# Tuning a minibinder against a DUF72 protein

The target, a DUF72 domain-containing protein from Methanotrichaceae, poses a mixed chemical problem. Its site combines a strand offering backbone hydrogen bonds, nonpolar side chains to cover, and charged groups that need water or a polar partner. The starting 75-residue minibinder meets this surface with a sheet and a helix.

Target sequence: MAYYAQFFDTVEINSTYYHPPGERQVHSWIKKMKNKDGGFEYSVKMPGLVTHQALVEGDEEKALFWASTFDKTCLSPLADADLMGGVLFQLSPYFKNEGQALSRMAMVLDSLAQKEYDLAVEFRQRSWLDESGNYLDPRR

Starting binder: RKKYRRFYVIFPLSDDDGDDERLTIVVELTLDLDTGRPRRSIYVFDKDGREVPAENVKDVRFAARLALDLLRRIQ

The two are predicted to dock like this:
């Protein structure tokens, strides 16, 4: 959990996994930090709706919708205030390297690739580190 | 505005050879936003969060390939 904090000067917000924040809560976080000199950033966990529900179910449309909604309500406002370090996709232990799983993950990441914050993905299932589940393009 | 963007891929399930200790592999990809050229750094941590040498960790090659495959797919 805290190991990527070695690469950021950050405060971790994990509650967003369980309860995506409303606009008022995000503005409260911004207001709390507005008198700080630079260098402070939040690290924010992607809601379980994306990482533990939509991606595991193979529902690309829901995964894209909820990730986009979270960006609009939380991540981009924090980035506009210069408070956004990175978003963590802590993936479900049930998110296995099978079928189009890598492509679905990549599609969601691609939808955020041009945003002003860093992306982190934590794989928690062994199949992502073994040859039989490898989806590396043979043309690589 | 940022000159570089970072992408992290994290594997907290890697085992060390001949040992029951769990290791965490972190692949850091840094993208030069002017050229799109990636730079790769790999870190390995033990269960206590202490950095250990990556050179003998067998899963590092798989972690690195997955991270680059993801990066290619998001460009």
């Amino acid at each position: 959990m805290a190991y990527y904090a070695q690469f950021f000067d950050t405060v971790e917000i994990n509650s967003t996994y369980y309860h995506p924040p409303g606009e008022r809560q995000v503005h409260s976080w911004i207001k709390k930090m507005k008198n700080k000199d630079g260098g402070f950033e939040y690290s924010v966990k992607m809601p379980g709706l994306v990482t533990h529900q939509a991606l595991v179910e193979g529902d690309e449309e829901k995964a894209l919708f909820w990730a986009s909604t979270f960006d609009k309500t939380c991540l981009s406002p924090l980035a506009d205030a210069d408070l956004m370090g990175g978003v963590l996709f802590q993936l479900s232990p049930y998110f296995k390297n099978e079928g189009q799983a890598l492509s679905r993950m990549a599609m969601v990441l691609d939808s955020l690739a041009q945003k002003e914050y860093d992306l982190a993905v934590e794989f928690r299932q062994r199949s992502w580190l073994d040859e039989s589940g490898n989806y590396l393009d043979p043309r690589r | 505005r940022k000159k570089y963007r970072r992408f992290y891929v994290i594997f907290p399930l890697s085992d060390d050879d001949g040992d029951d200790e769990r290791l965490t592999i972190v692949v850091e990809l840094t993208l030069d936003l002017d050229t799109g050229r990636p730079r790769r750094s790999i870190y390995v941590f033990d269960k206590d969060g202490r950095e250990v040498p990556a050179e003998n960790v067998k899963d590092v090659r798989f972690a690195a390939r997955l991270a680059l495959d993801l990066l290619r797919r998001i460009q």

All structures and outcomes here come from computed predictions of the interface, not from measurements of binding. Each variant is built on the running best and compared with it. Residues belong to the binder unless identified as the target's.

## 1. L70N

With L70N, predicted affinity falls sharply. On the binder's helix, L70 lies against target L102, A106, L109 and F123, whereas asparagine only grazes target L102. Nearby R73 and I74 also lose contacts. A polar amide probably makes a poor substitute for leucine in such nonpolar surroundings. The starting design remains the running best.

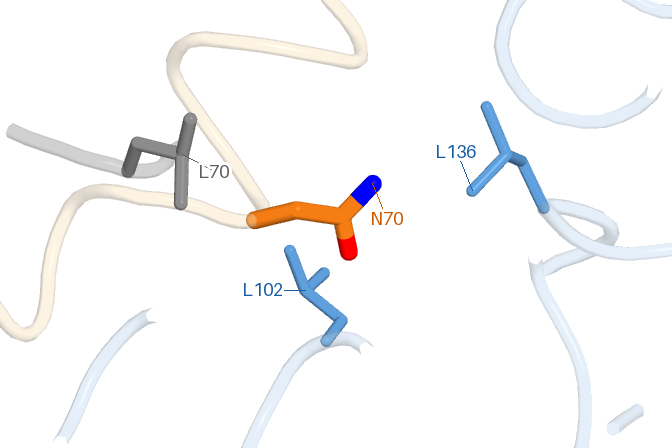
L70N near target L102 and L136, with the old binder overlaid on the new pose; the old side chain is gray, the new one orange and the target's residues blue. The close-ups each come from a single predicted structure, whose polar contacts are dashed; the description keeps to bonds found in a majority of the models.

## 2. L66Y

L66Y is disfavored by the calculation. L66, a helical turn from L70, touches target L102, F123 and W128. Tyrosine keeps the tryptophan contact and hydrogen-bonds to target N97, but loses the others. The new bond and gains elsewhere apparently fail to repay the lost nonpolar fit, and leucine stays.

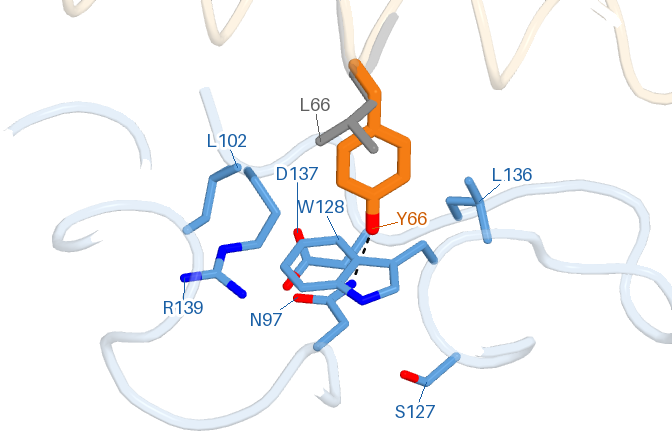
L66Y among target residues including N97, L102 and W128.

## 3. R5Q/R73M

R5Q/R73M is predicted to be tolerated, without improvement. On the first strand, glutamine still hydrogen-bonds to the target backbone, at A113 and Y117 instead of A113 and K115. On the helix, methionine gives up arginine's hydrogen bond to target S103 but rests against target L102, S103, A106 and L136. Neither charge seems essential, though the pair is not adopted.

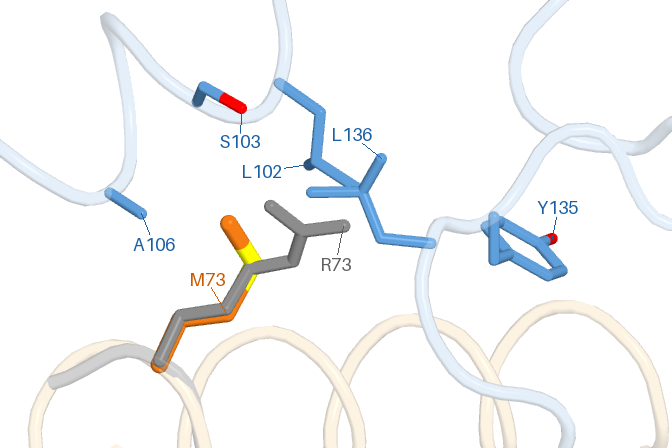
R73M beside target L102, S103, A106 and L136.

## 4. F11W

The modelled interface deteriorates with F11W. Both rings, projecting from the first strand, contact target F123 and L129, so the contacts do not explain the loss. The larger indole may simply be harder to accommodate. F11 is kept.

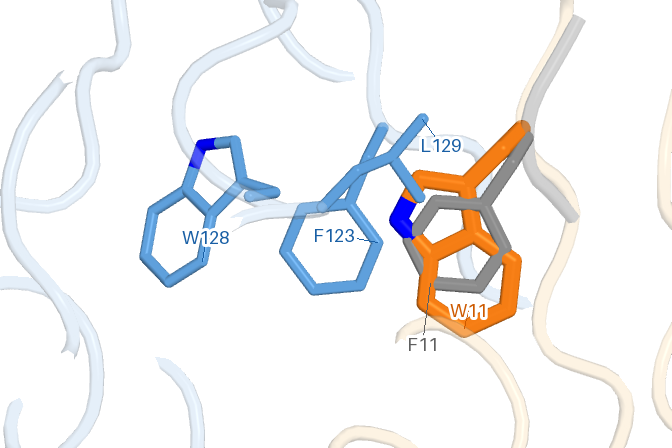
F11W with target F123, W128 and L129.

## 5. L13P/D15S

L13P/D15S leaves predicted affinity about level. In the loop after the first strand, L13 leans on target R124 and Q125, while D15 skims target R126. Neither replacement holds a steady contact, which suggests these interactions contribute little in this design. The running best is unchanged.

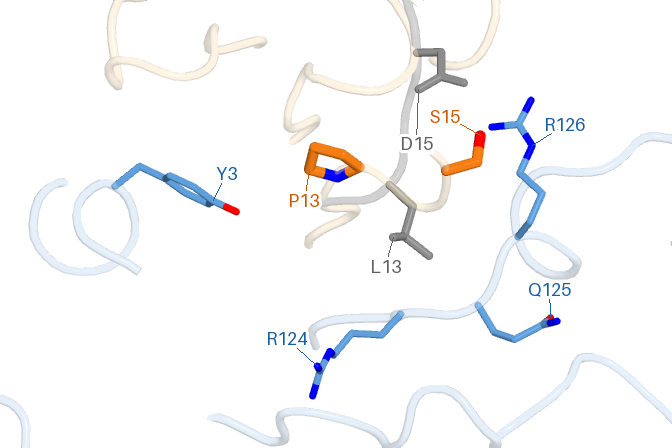
L13P and D15S near target R124, Q125 and R126.

## 6. Y8W/R72Q

The calculation is indifferent to Y8W/R72Q. Tryptophan preserves the first strand's backbone hydrogen bonds to target L119 and V121, still touches target F8 and A120, and also reaches target D118. Helix position 72 has no lasting contact either way. There appears to be room for a larger ring at position 8, but the pair is not retained.

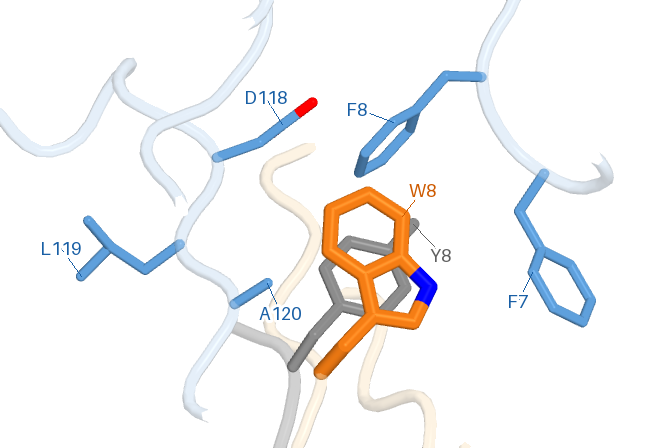
Y8W beside target F7, F8, D118, L119 and A120.

## 7. R1S/S14E

R1S/S14E is predicted to be advantageous. Both positions lie in loops. Residue 1 has no steady target contact before or after, and glutamate loses the faint touch between S14 and target R126, so direct contacts offer no explanation. A more negative binder might suit target R124 and R126, but this is conjecture, and neither mutation is tested alone. The pair becomes the running best.

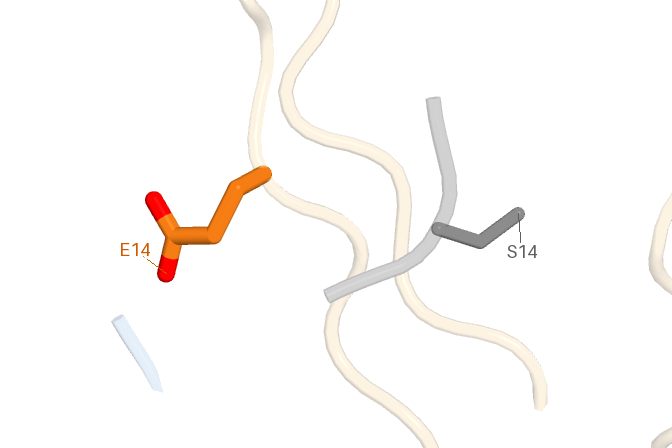
S14E, with the old binder overlaid on the new pose and no target residue close enough to draw.

## 8. F11V

F11V makes little difference to the modelled interface. In the running best, F11 reaches target F123, W128 and L129, of which valine keeps only L129. Meanwhile F62 gains target D130, and Y8 and Y43 lose target F7. Taken with F11W, this suggests position 11 accepts shrinking more readily than enlargement. Phenylalanine stays.

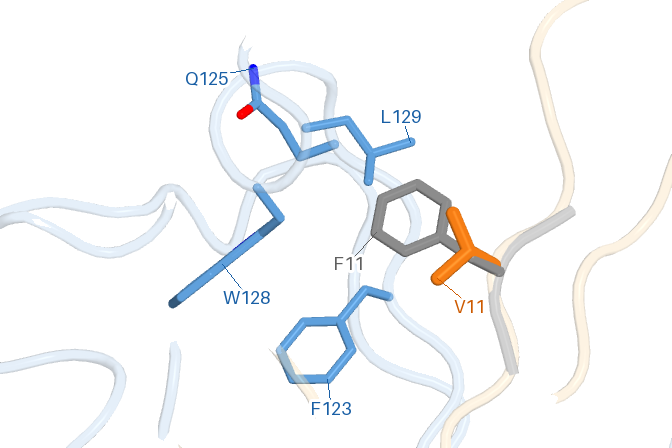
F11V with target F123, Q125, W128 and L129.

## 9. D69N

D69N is predicted to be neutral. This helix aspartate only brushes target L102 and Y135, and asparagine just brushes the leucine. Although it neighbors L70, the position seems too peripheral for its charge to matter much. The mutation is left behind.

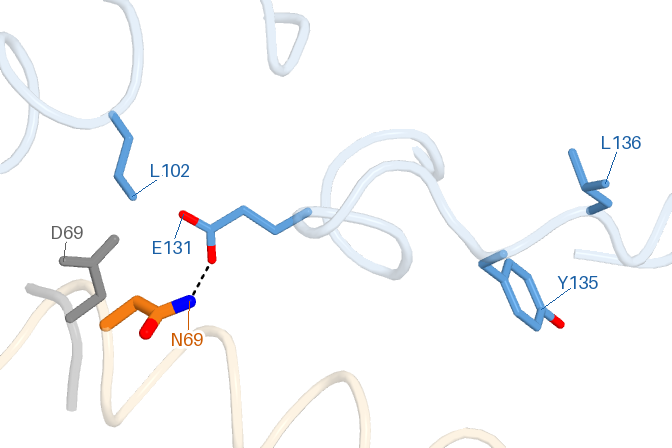
D69N near target L102, E131, Y135 and L136.

## 10. P12K

P12K is predicted to stabilize the complex. Just past the first strand, both proline and lysine touch target E122, but lysine adds a backbone hydrogen bond with target F123. Proline lacks an amide hydrogen, so replacing it plausibly lets the strand pairing extend. The positive charge may also suit the glutamate, although no salt bridge is seen.

The pose shifts too: V9 gains target V121 and L13 meets target R124 and Q125, while Y8, Y43 and F45 lose aromatic contacts. The benefit may therefore go beyond the new bond. P12K joins R1S/S14E in the running best.

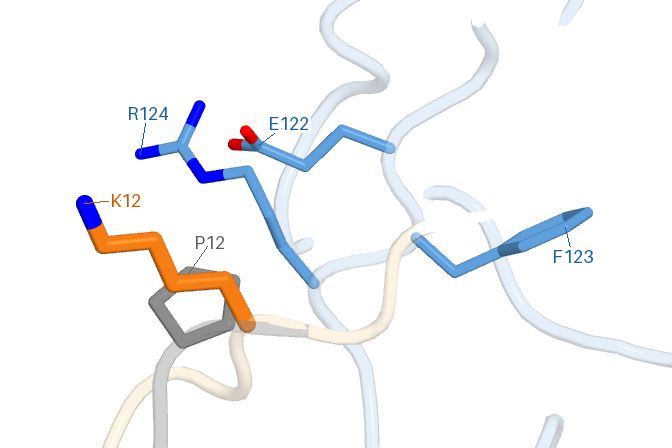
P12K alongside target E122, F123 and R124.

## 11. R6K/L70A

R6K/L70A is predicted to be severely damaging. On the first strand, lysine forms backbone hydrogen bonds with target D118 and L119, which arginine only grazes. On the helix, alanine loses all of leucine's contacts, with target A106, L109 and F123. The mutations are not separated, but the similar result for L70N makes an unfilled hydrophobic patch the likelier cause. Both are discarded.

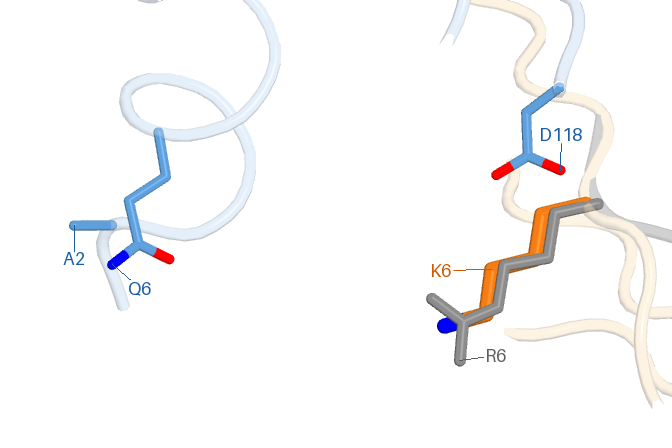
R6K near target A2, Q6 and D118.

## 12. D69T/R73M

Predicted affinity holds roughly steady with D69T/R73M. Threonine, like aspartate, has only a glancing contact with target L102. Methionine again trades the hydrogen bond to target S103 for nonpolar contact, while still covering target L102 and A106. A long side chain, charged or not, seems adequate at position 73. Neither mutation is carried forward.

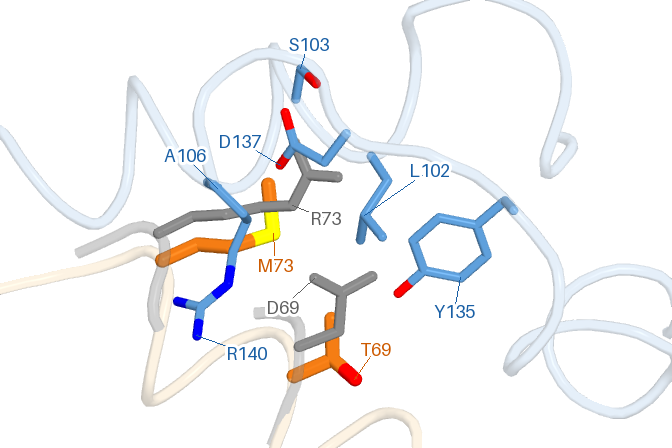
R73M and D69T near target L102, S103, A106 and Y135.

## 13. F7L/D69T

The calculation tolerates F7L/D69T, with no clear gain. From the first strand, F7 spans target L109, L119 and V121, while leucine retains only L119. Threonine again stays at the margin of target L102. A smaller hydrophobe apparently suffices at position 7 in this pairing, and the running best stands.

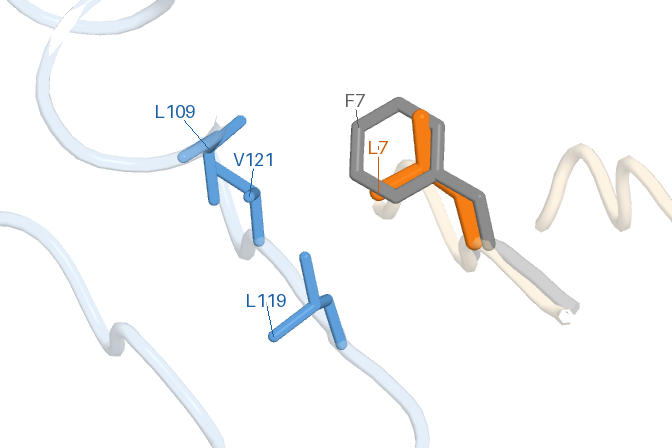
F7L facing target L109, L119 and V121.

## 14. I10V/F62L

With I10V/F62L, the modelled interface neither improves nor deteriorates appreciably. Valine, which is β-branched like isoleucine and well suited to strands, keeps the contacts with target Y4 and E122 and the backbone bonds to target V121 and F123. On the helix, leucine takes over phenylalanine's contact with target L129. These conservative changes are not adopted.

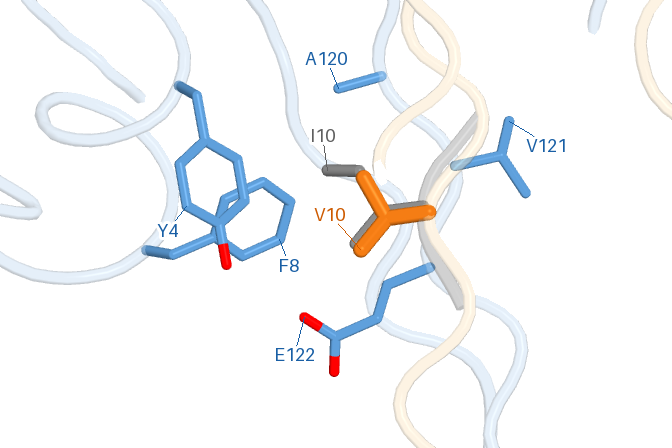
I10V beside target Y4, F8, A120, V121 and E122.

## 15. K2N/R65A

K2N/R65A scarcely moves predicted affinity. Near the amino terminus, asparagine loses the slight contact between K2 and target Y117. Helix position 65 has no steady partner as arginine or alanine. Both charges seem dispensable, and the running best stays as it is.

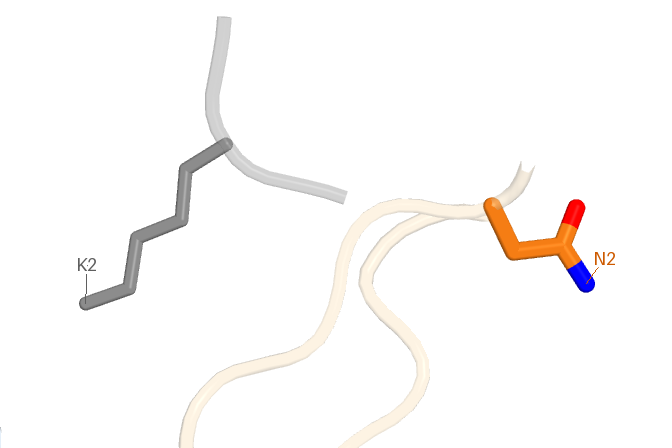
K2N, with the old binder overlaid on the new pose and no target residue near enough to show.

## 16. R5K/D59E

The calculation shows no real preference for or against R5K/D59E. Lysine keeps the hydrogen bond to the target backbone at A113 and adds another at K115. On the helix, glutamate still touches target L129 but loses aspartate's salt bridge with target R126. The effects may be small or may cancel, and the pair is set aside.

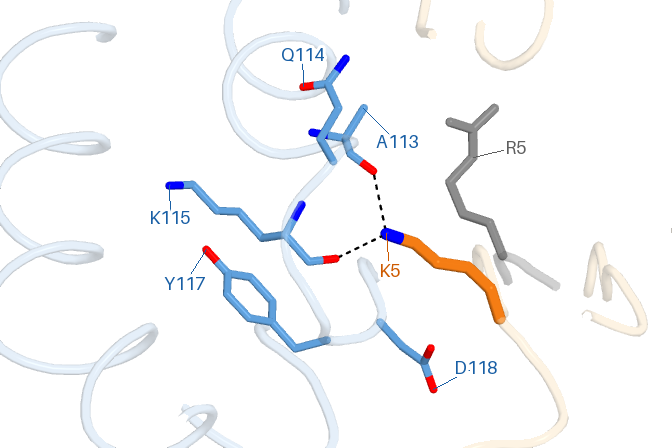
R5K near target A113, Q114, K115, Y117 and D118.

## 17. R65A

R65A alone is also predicted to be neutral. Neither side chain engages the target steadily, consistent with a helix position outside the working interface. Arginine is retained.

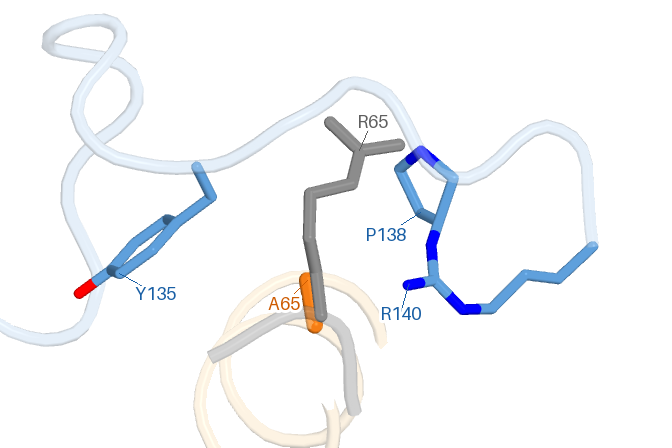
R65A with target Y135, P138 and R140.

## What this target wants

The best design overall is variant 10, carrying R1S, P12K and S14E. It is strongly favored over the start by the calculation, and its interface is predicted with confidence.

Final binder: SKKYRRFYVIFKLEDDDGDDERLTIVVELTLDLDTGRPRRSIYVFDKDGREVPAENVKDVRFAARLALDLLRRIQ

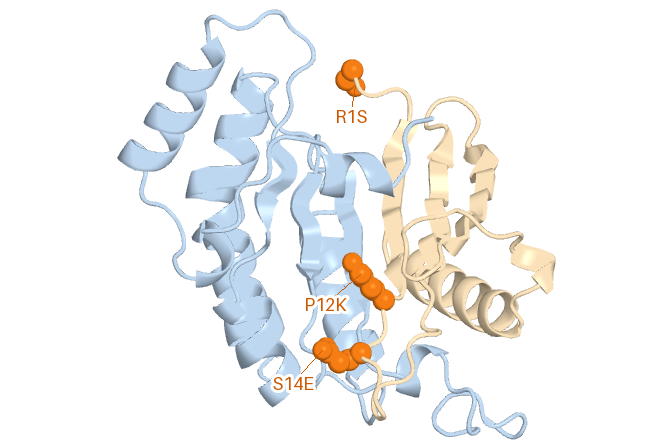
The whole final complex, with the target pale blue, the binder pale orange and side chains that differ from the start as orange spheres.

The predictions favor a binder that pairs a strand with the target and covers the adjacent nonpolar surface with a helix. Y8, I10 and K12 supply backbone bonds to target L119, V121 and F123, and lysine is preferred to proline at position 12. On the helix, leucines at 66 and 70 cover target L102, A106, L109, F123 and W128. The calculations argue against tyrosine at 66 and against a polar, or probably a very small, side chain at 70.

Positions 7, 10, 11 and 62 accept smaller hydrophobes in the variants tried, but tryptophan at 11 is disfavored. Position 5 accommodates several hydrogen-bonding side chains, position 73 takes arginine or methionine, and positions 65 and 69 are permissive. The predictions also favor S1 and E14 as a pair. In the final model E14 forms a salt bridge with target R124, although its separate contribution is unknown.